Antibody variants against a Bifidobacteriaceae glutaredoxin domain-containing protein

The surface covered by this antibody Fv was a patch of helices and adjoining loops on a glutaredoxin domain-containing protein from Bifidobacteriaceae. It mixed acidic and basic side chains with exposed hydrophobic ones. All structures and binding effects described here were computed, and none was measured in an experiment.

Target sequence: MENSPLIDVYGADWCGDCIRAKAALNKFNVAFTWHNIESEEGAEQKAIDISGQKHIPVVTFSDGSFMVEPTATQIKEKLEELGQINL

Starting antibody: VH: QVQLQQSGPRLVRPSQTLSLTCAISGDSVDSEYVEWSWIRQSPSRGLEWLGRTFYRSKWRDDYAVSVKSRITVNPDTSRNQFTLQLNSVTPEDTALYYCARNSFDIDEEDGGFAYWGQGTLVTVSS VL: QSALTQPASVSGSPGQSITISCTGTSSDIGDRKYVSWYQQHPDKAPKVLLYEVSERASGVSSRFSGSKSGNTASLTISGLQAEDQADYHCSSEGRDGKVVFGGGTKLTVL

Predicted starting complex, target first:
Amino acid sequence: MENSPLIDVYGADWCGDCIRAKAALNKFNVAFTWHNIESEEGAEQKAIDISGQKHIPVVTFSDGSFMVEPTATQIKEKLEELGQINL
Amino acid sequence: QVQLQQSGPRLVRPSQTLSLTCAISGDSVDSEYVEWSWIRQSPSRGLEWLGRTFYRSKWRDDYAVSVKSRITVNPDTSRNQFTLQLNSVTPEDTALYYCARNSFDIDEEDGGFAYWGQGTLVTVSS
Amino acid sequence: QSALTQPASVSGSPGQSITISCTGTSSDIGDRKYVSWYQQHPDKAPKVLLYEVSERASGVSSRFSGSKSGNTASLTISGLQAEDQADYHCSSEGRDGKVVFGGGTKLTVL
């Protein structure tokens, strides 16, 4: 795999749903880019542009899809669908 | 198998601090996929979540607004337990207190509060 | 306050299906995936039945099912049995990380 996985997580450090989403990706050893909407210039607006909402986290996947406030189960199922983790 | 064992006094005077302990077996209080809560139950308020502590890169806590000024939930890794401290109690704090564990680990079969302590009925009275 | 609203009581006969509602706001229920249901028999701690709206906990009969529509979550018990007589509590975790419970529903099996 030459390129980094195309998973982005937009959120904030205080956000419980964000903490859980990152923990799920880490549990699967799946790399992702963290975008702190409070410190990264433009990240908050980009997350809003992606989802059409102000809710976090916004998780984007390699197929161009996204989820808002996904659970660990939803992340697992998506990664399995994409072949990024074992079935 | 995870078990939660509660201990602490059952009678507390008004204005004093209510302190309860929840000892954990079958898991570690600093497990990164779990959260440790205190929940109480009374006839007038039903079940009421009070707060939690959990480890995610550092120790974190969340407290219910109704008790935030009076509550602390403390982990203790050396004894593998967590405690409730509720300051300045009144008779309205009389309740059956539970500790509880929830998990976001996808390797576990159950989410939600799947493990509960046995409960401690605490009476706040002169 | 954004307390979750449950009926105080529900009754049914053995073999019937019953539904218990849990109504909140979009921030408690409508937009949230962390909605759970608990069964509580007298003098016992609550026991999780469902989590994440509709996921059945291990060992829980398929007679228990959960759903959500708008700001209302529902617990349905089919094939009602005498041992189903208990209190039932819903809960949610809001975006602020705070957990709230419903007021509870006493189910009587007649």
């Amino acid at each position: 795999m030459e390129n980094s996985p195309l998973i982005d997580v937009y959120g904030a450090d205080w956000c419980g749903d964000c903490i859980r989403a990152k923990a799920a990706l880490n549990k699967f050893n799946v790399a992702f880019t963290w975008h702190n909407i409070e410190s990264e210039e433009g990240a908050e607006q980009k997350a809003i542009d992606i989802s059409g909402q102000k809710h976090i986290p916004v998780v984007t996947f390699s197929d161009g899809s996204f989820m808002v406030e996904p659970t660990a189960t939803q992340i697992k199922e998506k990664l399995e669908e994409l072949g990024q983790i074992n079935l | 198998q995870v078990q939660l064992q509660q201990s602490g006094p059952r009678l507390v005077r008004p204005s004093q601090t209510l302190s309860l302990t929840c000892a954990i077996s079958g898991d570690s209080v600093d497990s990164e996929y779990v959260e440790w809560s205190w929940i109480r139950q009374s006839p007038s308020r039903g079940l009421e979540w009070l707060g939690r502590t959990f480890y995610r890169s550092k120790w974190r806590d969340d407290y219910a607004v109704s008790v935030k000024s009076r509550i602390t939930v403390n982990p203790d890794t050396s004894r593998n337990q967590f405690t409730l401290q509720l300051n300045s109690v009144t008779p309205e704090d009389t309740a059956l207190y539970y500790c509880a564990r929830n998990s976001f680990d996808i390797d576990e079969e159950d989410g939600g509060f799947a493990y509960w302590g046995q409960g401690t009925l605490v009476t706040v009275s002169s | 306050q954004s307390a979750l609203t449950q009926p105080a009581s529900v009754s049914g006969s053995p073999g019937q299906s019953i539904t218990i509602s849990c109504t909140g706001t979009s921030s408690d229920i409508g937009d949230r995936k962390y909605v759970s249901w608990y069964q509580q028999h007298p003098d016992k701690a609550p026991k999780v039945l469902l989590y994440e709206v509709s996921e059945r906990a291990s060992g829980v009969s398929s007679r228990f099912s959960g759903s959500k529509s708008g700001n209302t979550a529902s617990l349905t018990i089919s094939g009602l049995q005498a041992e189903d007589q208990a209190d039932y509590h819903c809960s949610s975790e809001g975006r602020d990380g705070k957990v709230v419970f419903g007021g509870g529903t006493k189910l009587t099996v007649l």

Residues were numbered sequentially along each chain. At the start, the heavy chain lay along the target helix bearing Ile19, Arg20, Ala23 and Lys27. The light chain formed salt bridges with target Asp17, Arg20 and Glu69, and extended over target Thr71 and Gln74. Each mutant was built on the running best, initially this antibody, and compared with it.

Replacing light-chain arginine 95 with serine left predicted binding about the same, and the replacement was not kept. The arginine, in CDR-L3, had rested against target His55 and formed a salt bridge with target Glu69. Serine only grazed that region, and light-chain Lys33 lost its hydrogen bond to target Gln74, so these interactions appeared dispensable.

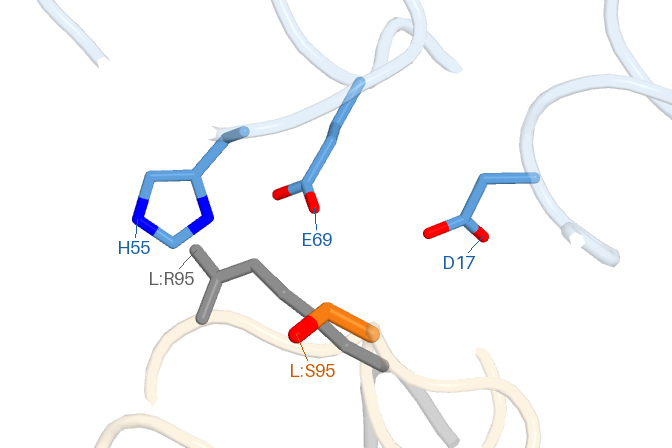
Light-chain arginine 95 (gray) to serine (orange), with target Asp17, His55 and Glu69 in blue. These views use one predicted model apiece and draw its polar contacts as dashes; only those that persist from model to model count as bonds in the text.

The light-chain arginine 32 to lysine mutant was predicted to bind far more weakly. In CDR-L1, the arginine had bridged target Asp17 and Glu69, whereas the mutant could not be placed reliably. Since lysine preserved the charge, the reach and hydrogen-bonding geometry of the guanidinium group probably mattered.

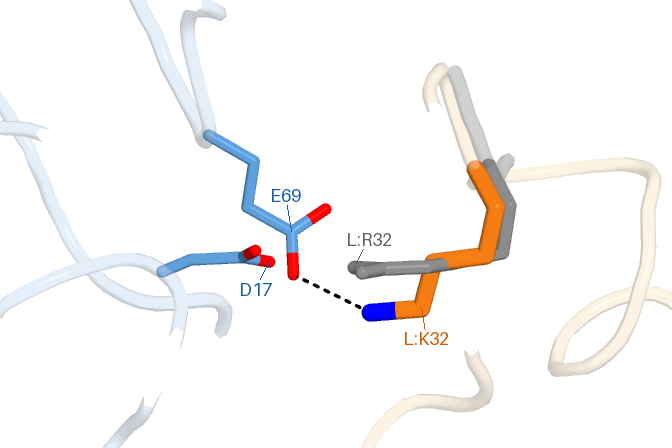
Light-chain arginine 32 to lysine, with target Asp17 and Glu69.

Light-chain arginine 32 to leucine underperformed by a wide margin in silico. The binding arrangement was again uncertain, but a hydrocarbon side chain could not have replaced the salt bridges to target Asp17 and Glu69, a likely reason for the loss.

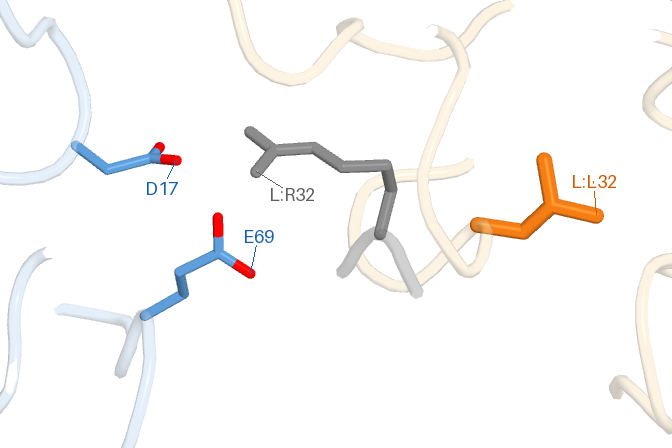
Light-chain arginine 32 to leucine, laid onto the earlier design's pose, with target Asp17 and Glu69.

The calculation strongly disfavored light-chain glutamate 93 to glutamine. This CDR-L3 glutamate had paired with target Arg20 while lying near the like-charged target Asp17. No dependable structure emerged for the mutant, but removing the charge with little change in shape suggested that the attraction had outweighed the repulsion.

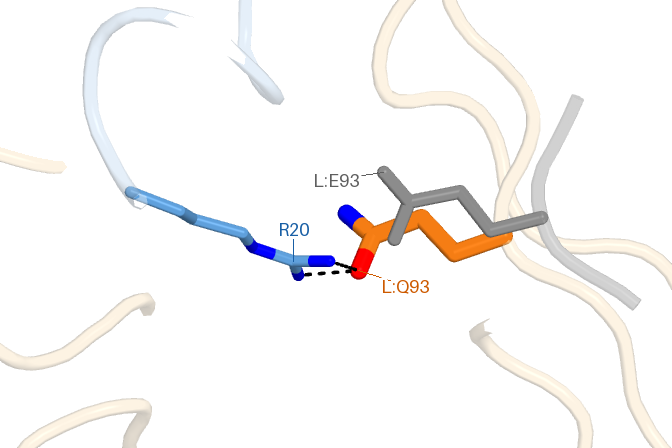
Light-chain glutamate 93 to glutamine, with target Arg20.

Light-chain glycine 97 to serine was predicted to bind more tightly and became the running best. Glycine had made no persistent contact from this CDR-L3 position, and serine only brushed target Gly16. Elsewhere, heavy-chain Asp107 settled against target Lys27 and light-chain Glu52 hydrogen-bonded to target Thr71, so the benefit may have come from a small adjustment across the interface.

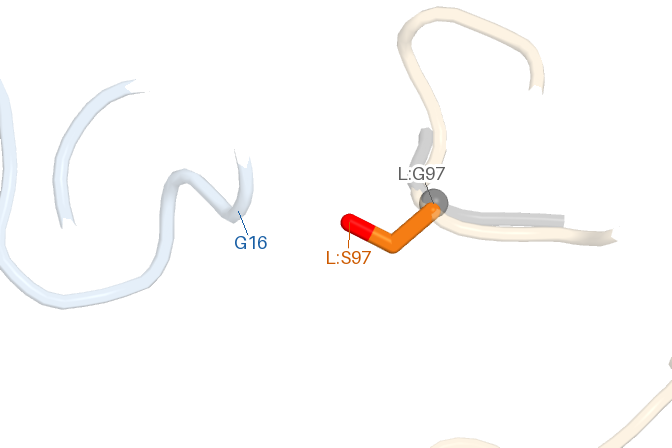
Light-chain glycine 97 to serine, with target Gly16.

A mutant combining heavy-chain phenylalanine 104 to glutamate with light-chain arginine 95 to asparagine was expected to be a much weaker binder. The CDR-H3 phenylalanine had leaned on target Arg20, and the light-chain arginine had engaged target His55 and Glu69. The new contacts could not be established. The earlier tolerance of serine at light-chain position 95 cast suspicion on losing the ring, without isolating it.

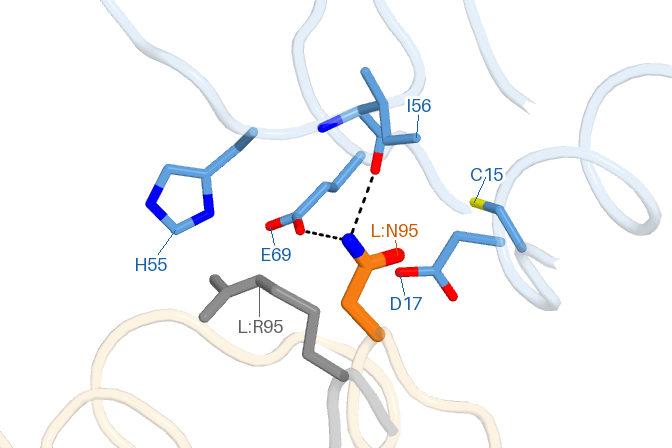
Light-chain arginine 95 to asparagine, with target Cys15, Asp17, His55, Ile56 and Glu69.

Heavy-chain phenylalanine 104 to asparagine, together with light-chain lysine 33 to asparagine, was predicted to bind far worse. Heavy-chain Asn104 still met target Arg20 and added a hydrogen bond to it. In CDR-L1, light-chain Asn33 lost the lysine's hydrogen bonds to the backbone of target Val68 and Glu69 and scarcely reached target Thr71 and Gln74. Either replacement could have been responsible.

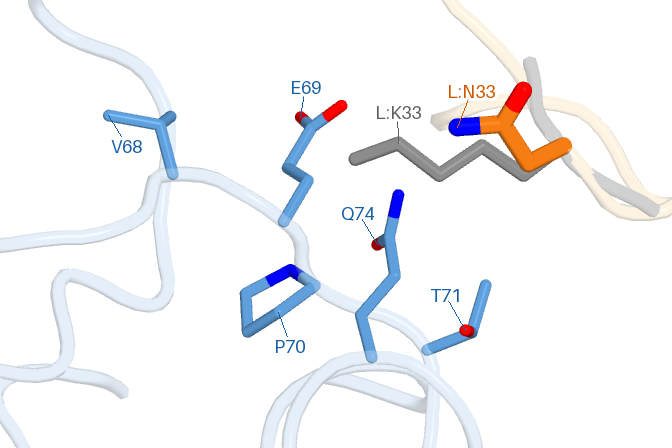
Light-chain lysine 33 to asparagine, with target Val68, Glu69, Pro70, Thr71 and Gln74.

Changing light-chain tyrosine 34 to phenylalanine gave a mutant that greatly underperformed in silico. The CDR-L1 ring stayed against target Thr71 and also met target Arg20. However, light-chain Glu52 lost its hydrogen bond to target Thr71, and light-chain Glu93 came close to target Asp17. The hydroxyl may therefore have helped organize this polar region.

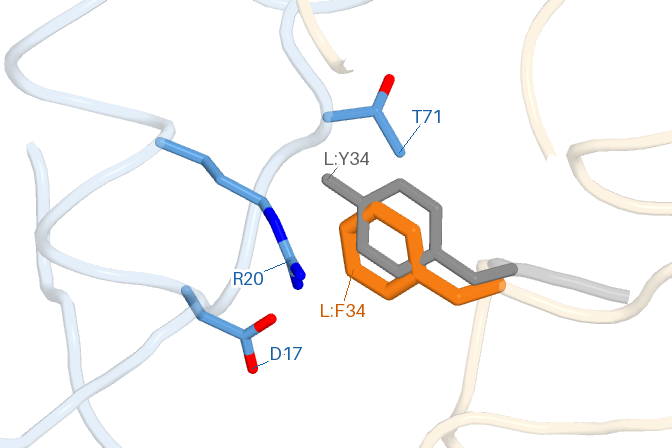
Light-chain tyrosine 34 to phenylalanine, with target Asp17, Arg20 and Thr71.

With heavy-chain arginine 56 changed to lysine, the antibody was predicted to bind more weakly. Both side chains lay against target Ile19 from CDR-H2, and the contacts did not explain the difference.

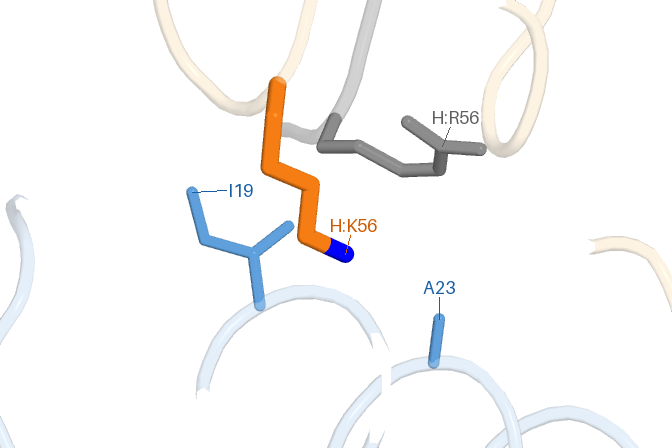
Heavy-chain arginine 56 to lysine, with target Ile19 and Ala23.

Heavy-chain arginine 56 to glutamine outperformed the running best in silico and was carried forward. Glutamine preserved the contact with target Ile19, while heavy-chain Phe104 gained one with target Ala23. A neutral amide may have suited this helix, with its several basic residues, better than either arginine or lysine did.

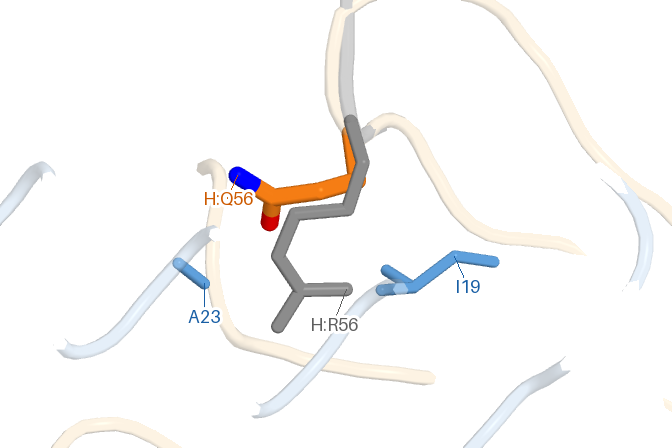
Heavy-chain arginine 56 to glutamine, with target Ile19 and Ala23.

The calculation was indifferent to heavy-chain glutamate 35 to leucine, so glutamate stayed. This CDR-H1 residue had formed a salt bridge with target Arg20, whereas leucine found no lasting partner. New contacts may have compensated: heavy-chain Tyr33 and Phe54 met target Ile19, and the tyrosine hydrogen-bonded to target Asn26.

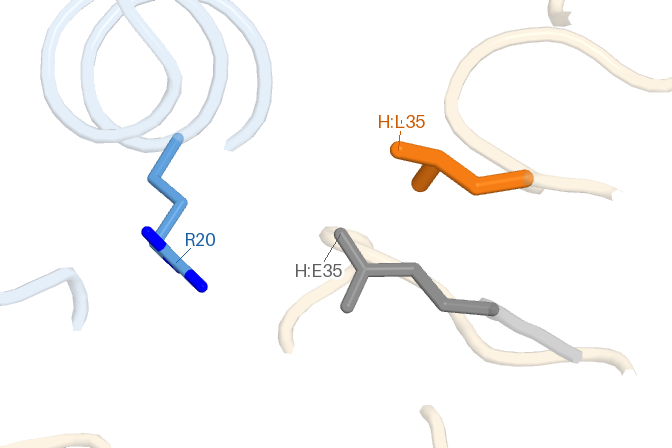
Heavy-chain glutamate 35 to leucine, with target Arg20.

Heavy-chain asparagine 102 to lysine, paired with heavy-chain glycine 112 to alanine, was favored by the calculation, and both entered the running best. The asparagine had skimmed target Arg20, but neither new CDR-H3 side chain touched the target consistently. Heavy-chain Tyr33 gained a hydrogen bond to target Asn26 and heavy-chain Arg52 one to the backbone of target Trp14, while heavy-chain Glu35 lost its salt bridge. The effect was presumably indirect, perhaps through loop shape, and could not be assigned to either replacement.

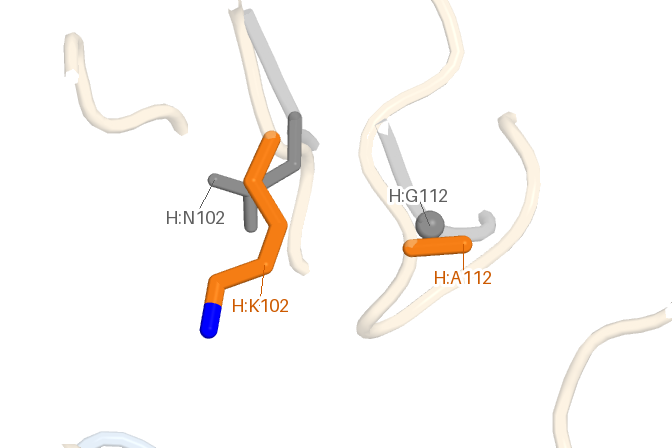
Heavy-chain asparagine 102 to lysine and glycine 112 to alanine, with the old binder laid onto the new pose and no target residue near enough to draw.

Heavy-chain arginine 52 to phenylalanine was expected to give a weaker binder. The ring could not reproduce this CDR-H2 arginine's hydrogen bond to the backbone of target Trp14 and made no stable contact of its own. Nearby, heavy-chain Phe54 parted from target Trp14 and heavy-chain Gln56 from target Ile19 and Lys22, suggesting that the arginine had helped seat the loop.

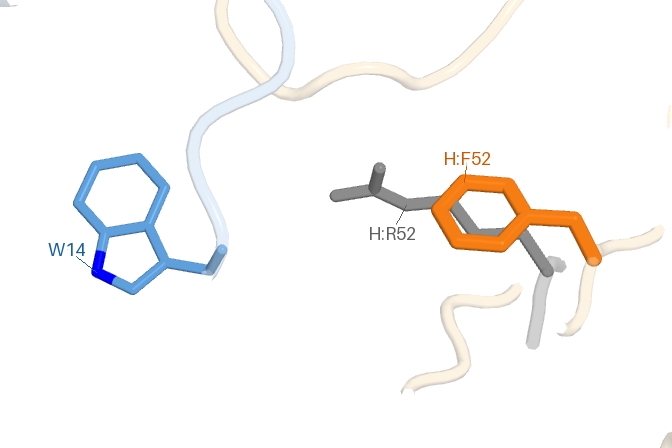
Heavy-chain arginine 52 to phenylalanine, with target Trp14.

Light-chain arginine 95 to glutamate was predicted to bind about as well as the running best and was not adopted. The contacts with target His55 and Glu69 gave way to a glancing one with target Trp14, while light-chain Tyr34 gained a hydrogen bond to the backbone of target Ala72. Tolerance of even a charge reversal argued that this salt bridge to target Glu69 contributed little overall.

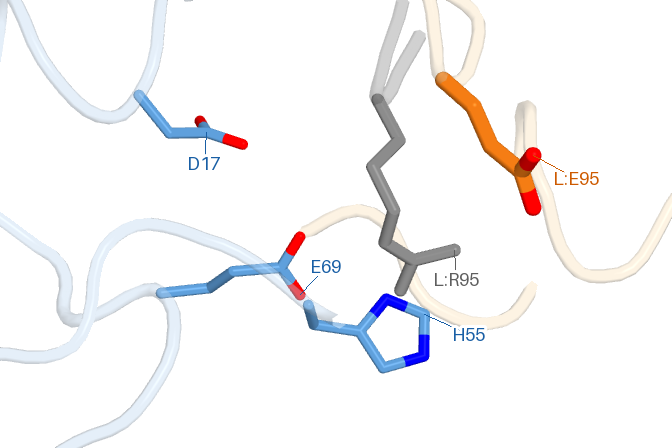
Light-chain arginine 95 to glutamate, with target Asp17, His55 and Glu69.

On its own, light-chain lysine 33 to asparagine performed about equally in silico, and lysine was retained. Asparagine kept the contact with target Thr71 but lost the hydrogen bond to target Gln74. This pointed to heavy-chain Asn104 as the main liability in the earlier pairing, although the background had since changed.

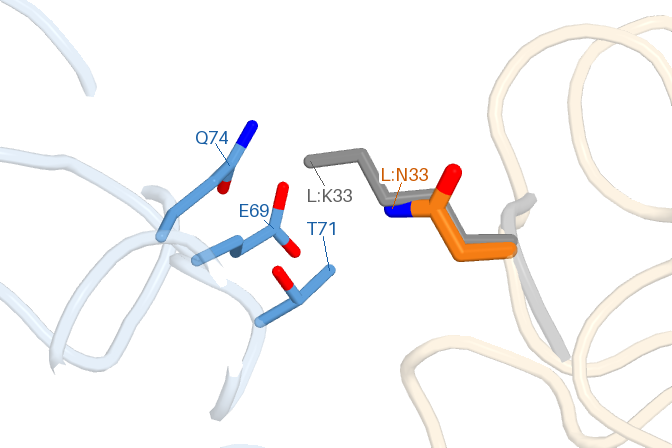
Light-chain lysine 33 to asparagine, with target Glu69, Thr71 and Gln74.

The heavy-chain arginine 52 to leucine mutant was predicted to bind worse. Like phenylalanine, leucine gave up the backbone hydrogen bond to target Trp14 without finding another partner. Heavy-chain Phe54 again left that tryptophan, and heavy-chain Gln56 lost its hydrogen bond to target Lys22. Both hydrophobic replacements were consistent with a need for a long hydrogen-bond donor here.

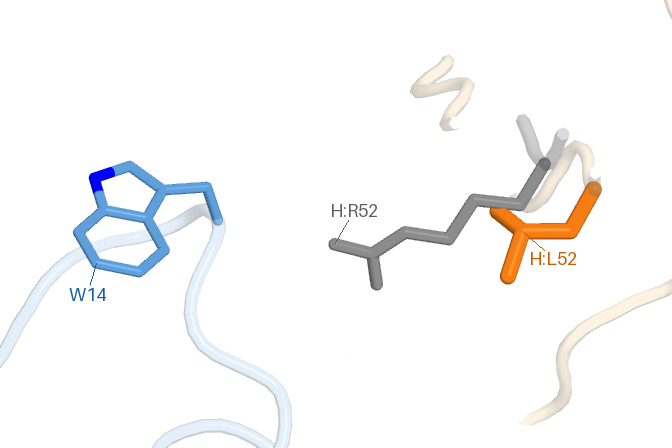
Heavy-chain arginine 52 to leucine, with target Trp14.

Light-chain arginine 32 to histidine was disfavored by the calculation. The salt bridge with target Asp17 became a hydrogen bond, and the shorter, mostly neutral histidine probably made an incomplete substitute. The penalty was smaller than with lysine or leucine, though those were tested in a different background.

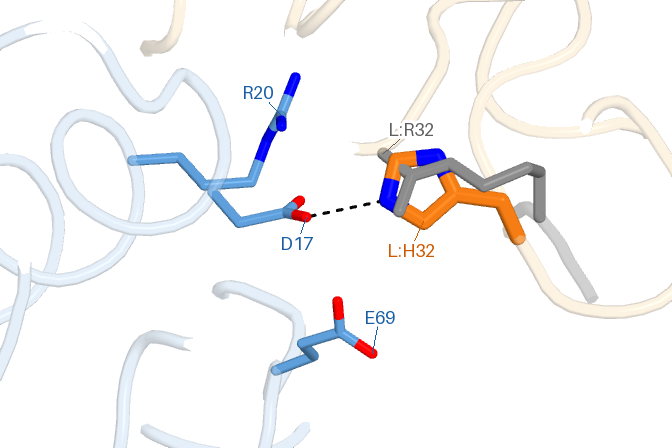
Light-chain arginine 32 to histidine, with target Asp17, Arg20 and Glu69.

The best design overall carried light-chain glycine 97 to serine, along with heavy-chain arginine 56 to glutamine, asparagine 102 to lysine and glycine 112 to alanine. It was predicted to bind far better than the starting antibody, and its interface was modelled with confidence.

Final antibody: VH: QVQLQQSGPRLVRPSQTLSLTCAISGDSVDSEYVEWSWIRQSPSRGLEWLGRTFYQSKWRDDYAVSVKSRITVNPDTSRNQFTLQLNSVTPEDTALYYCARKSFDIDEEDGAFAYWGQGTLVTVSS VL: QSALTQPASVSGSPGQSITISCTGTSSDIGDRKYVSWYQQHPDKAPKVLLYEVSERASGVSSRFSGSKSGNTASLTISGLQAEDQADYHCSSEGRDSKVVFGGGTKLTVL

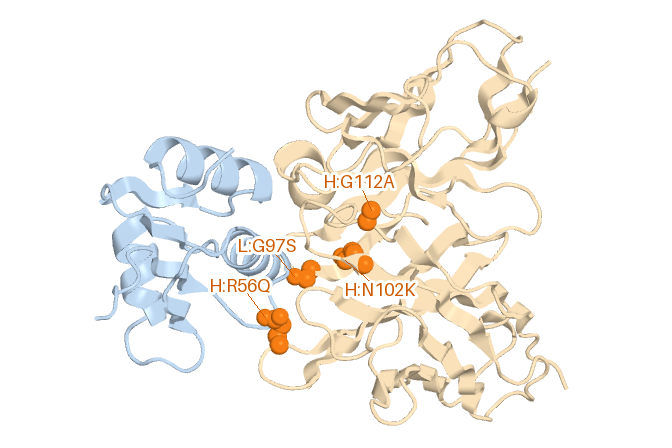
The whole final complex, with the target in pale blue, the antibody in pale orange and the side chains that differ from the start as orange spheres.

Taken together, the predictions favored a binder closely matched to target Asp17 and Arg20: arginine at light-chain position 32 for the former, and light-chain Glu93, light-chain Tyr34 with its hydroxyl, and probably the aromatic ring of heavy-chain Phe104 for the latter. In the final model, heavy-chain Asp110 also paired with target Arg20, and heavy-chain Asp105 and Asp107 with target Lys27, though these were never varied.

Around that core, the calculation preferred hydrogen bonds to the target backbone, from heavy-chain Arg52 to target Trp14 and, in the final model, from light-chain Ser97 to target Trp14 and Gly16. It also favored neutral glutamine at heavy-chain position 56, beside target Ile19 and Lys22, and heavy-chain Lys102 and Ala112 as a pair. Light-chain positions 33 and 95 and heavy-chain position 35 tolerated the single replacements tried. The changes to avoid, by these predictions, were hydrophobic residues at heavy-chain position 52, positive charge at heavy-chain position 56, and seemingly conservative swaps at light-chain positions 32, 34 and 93.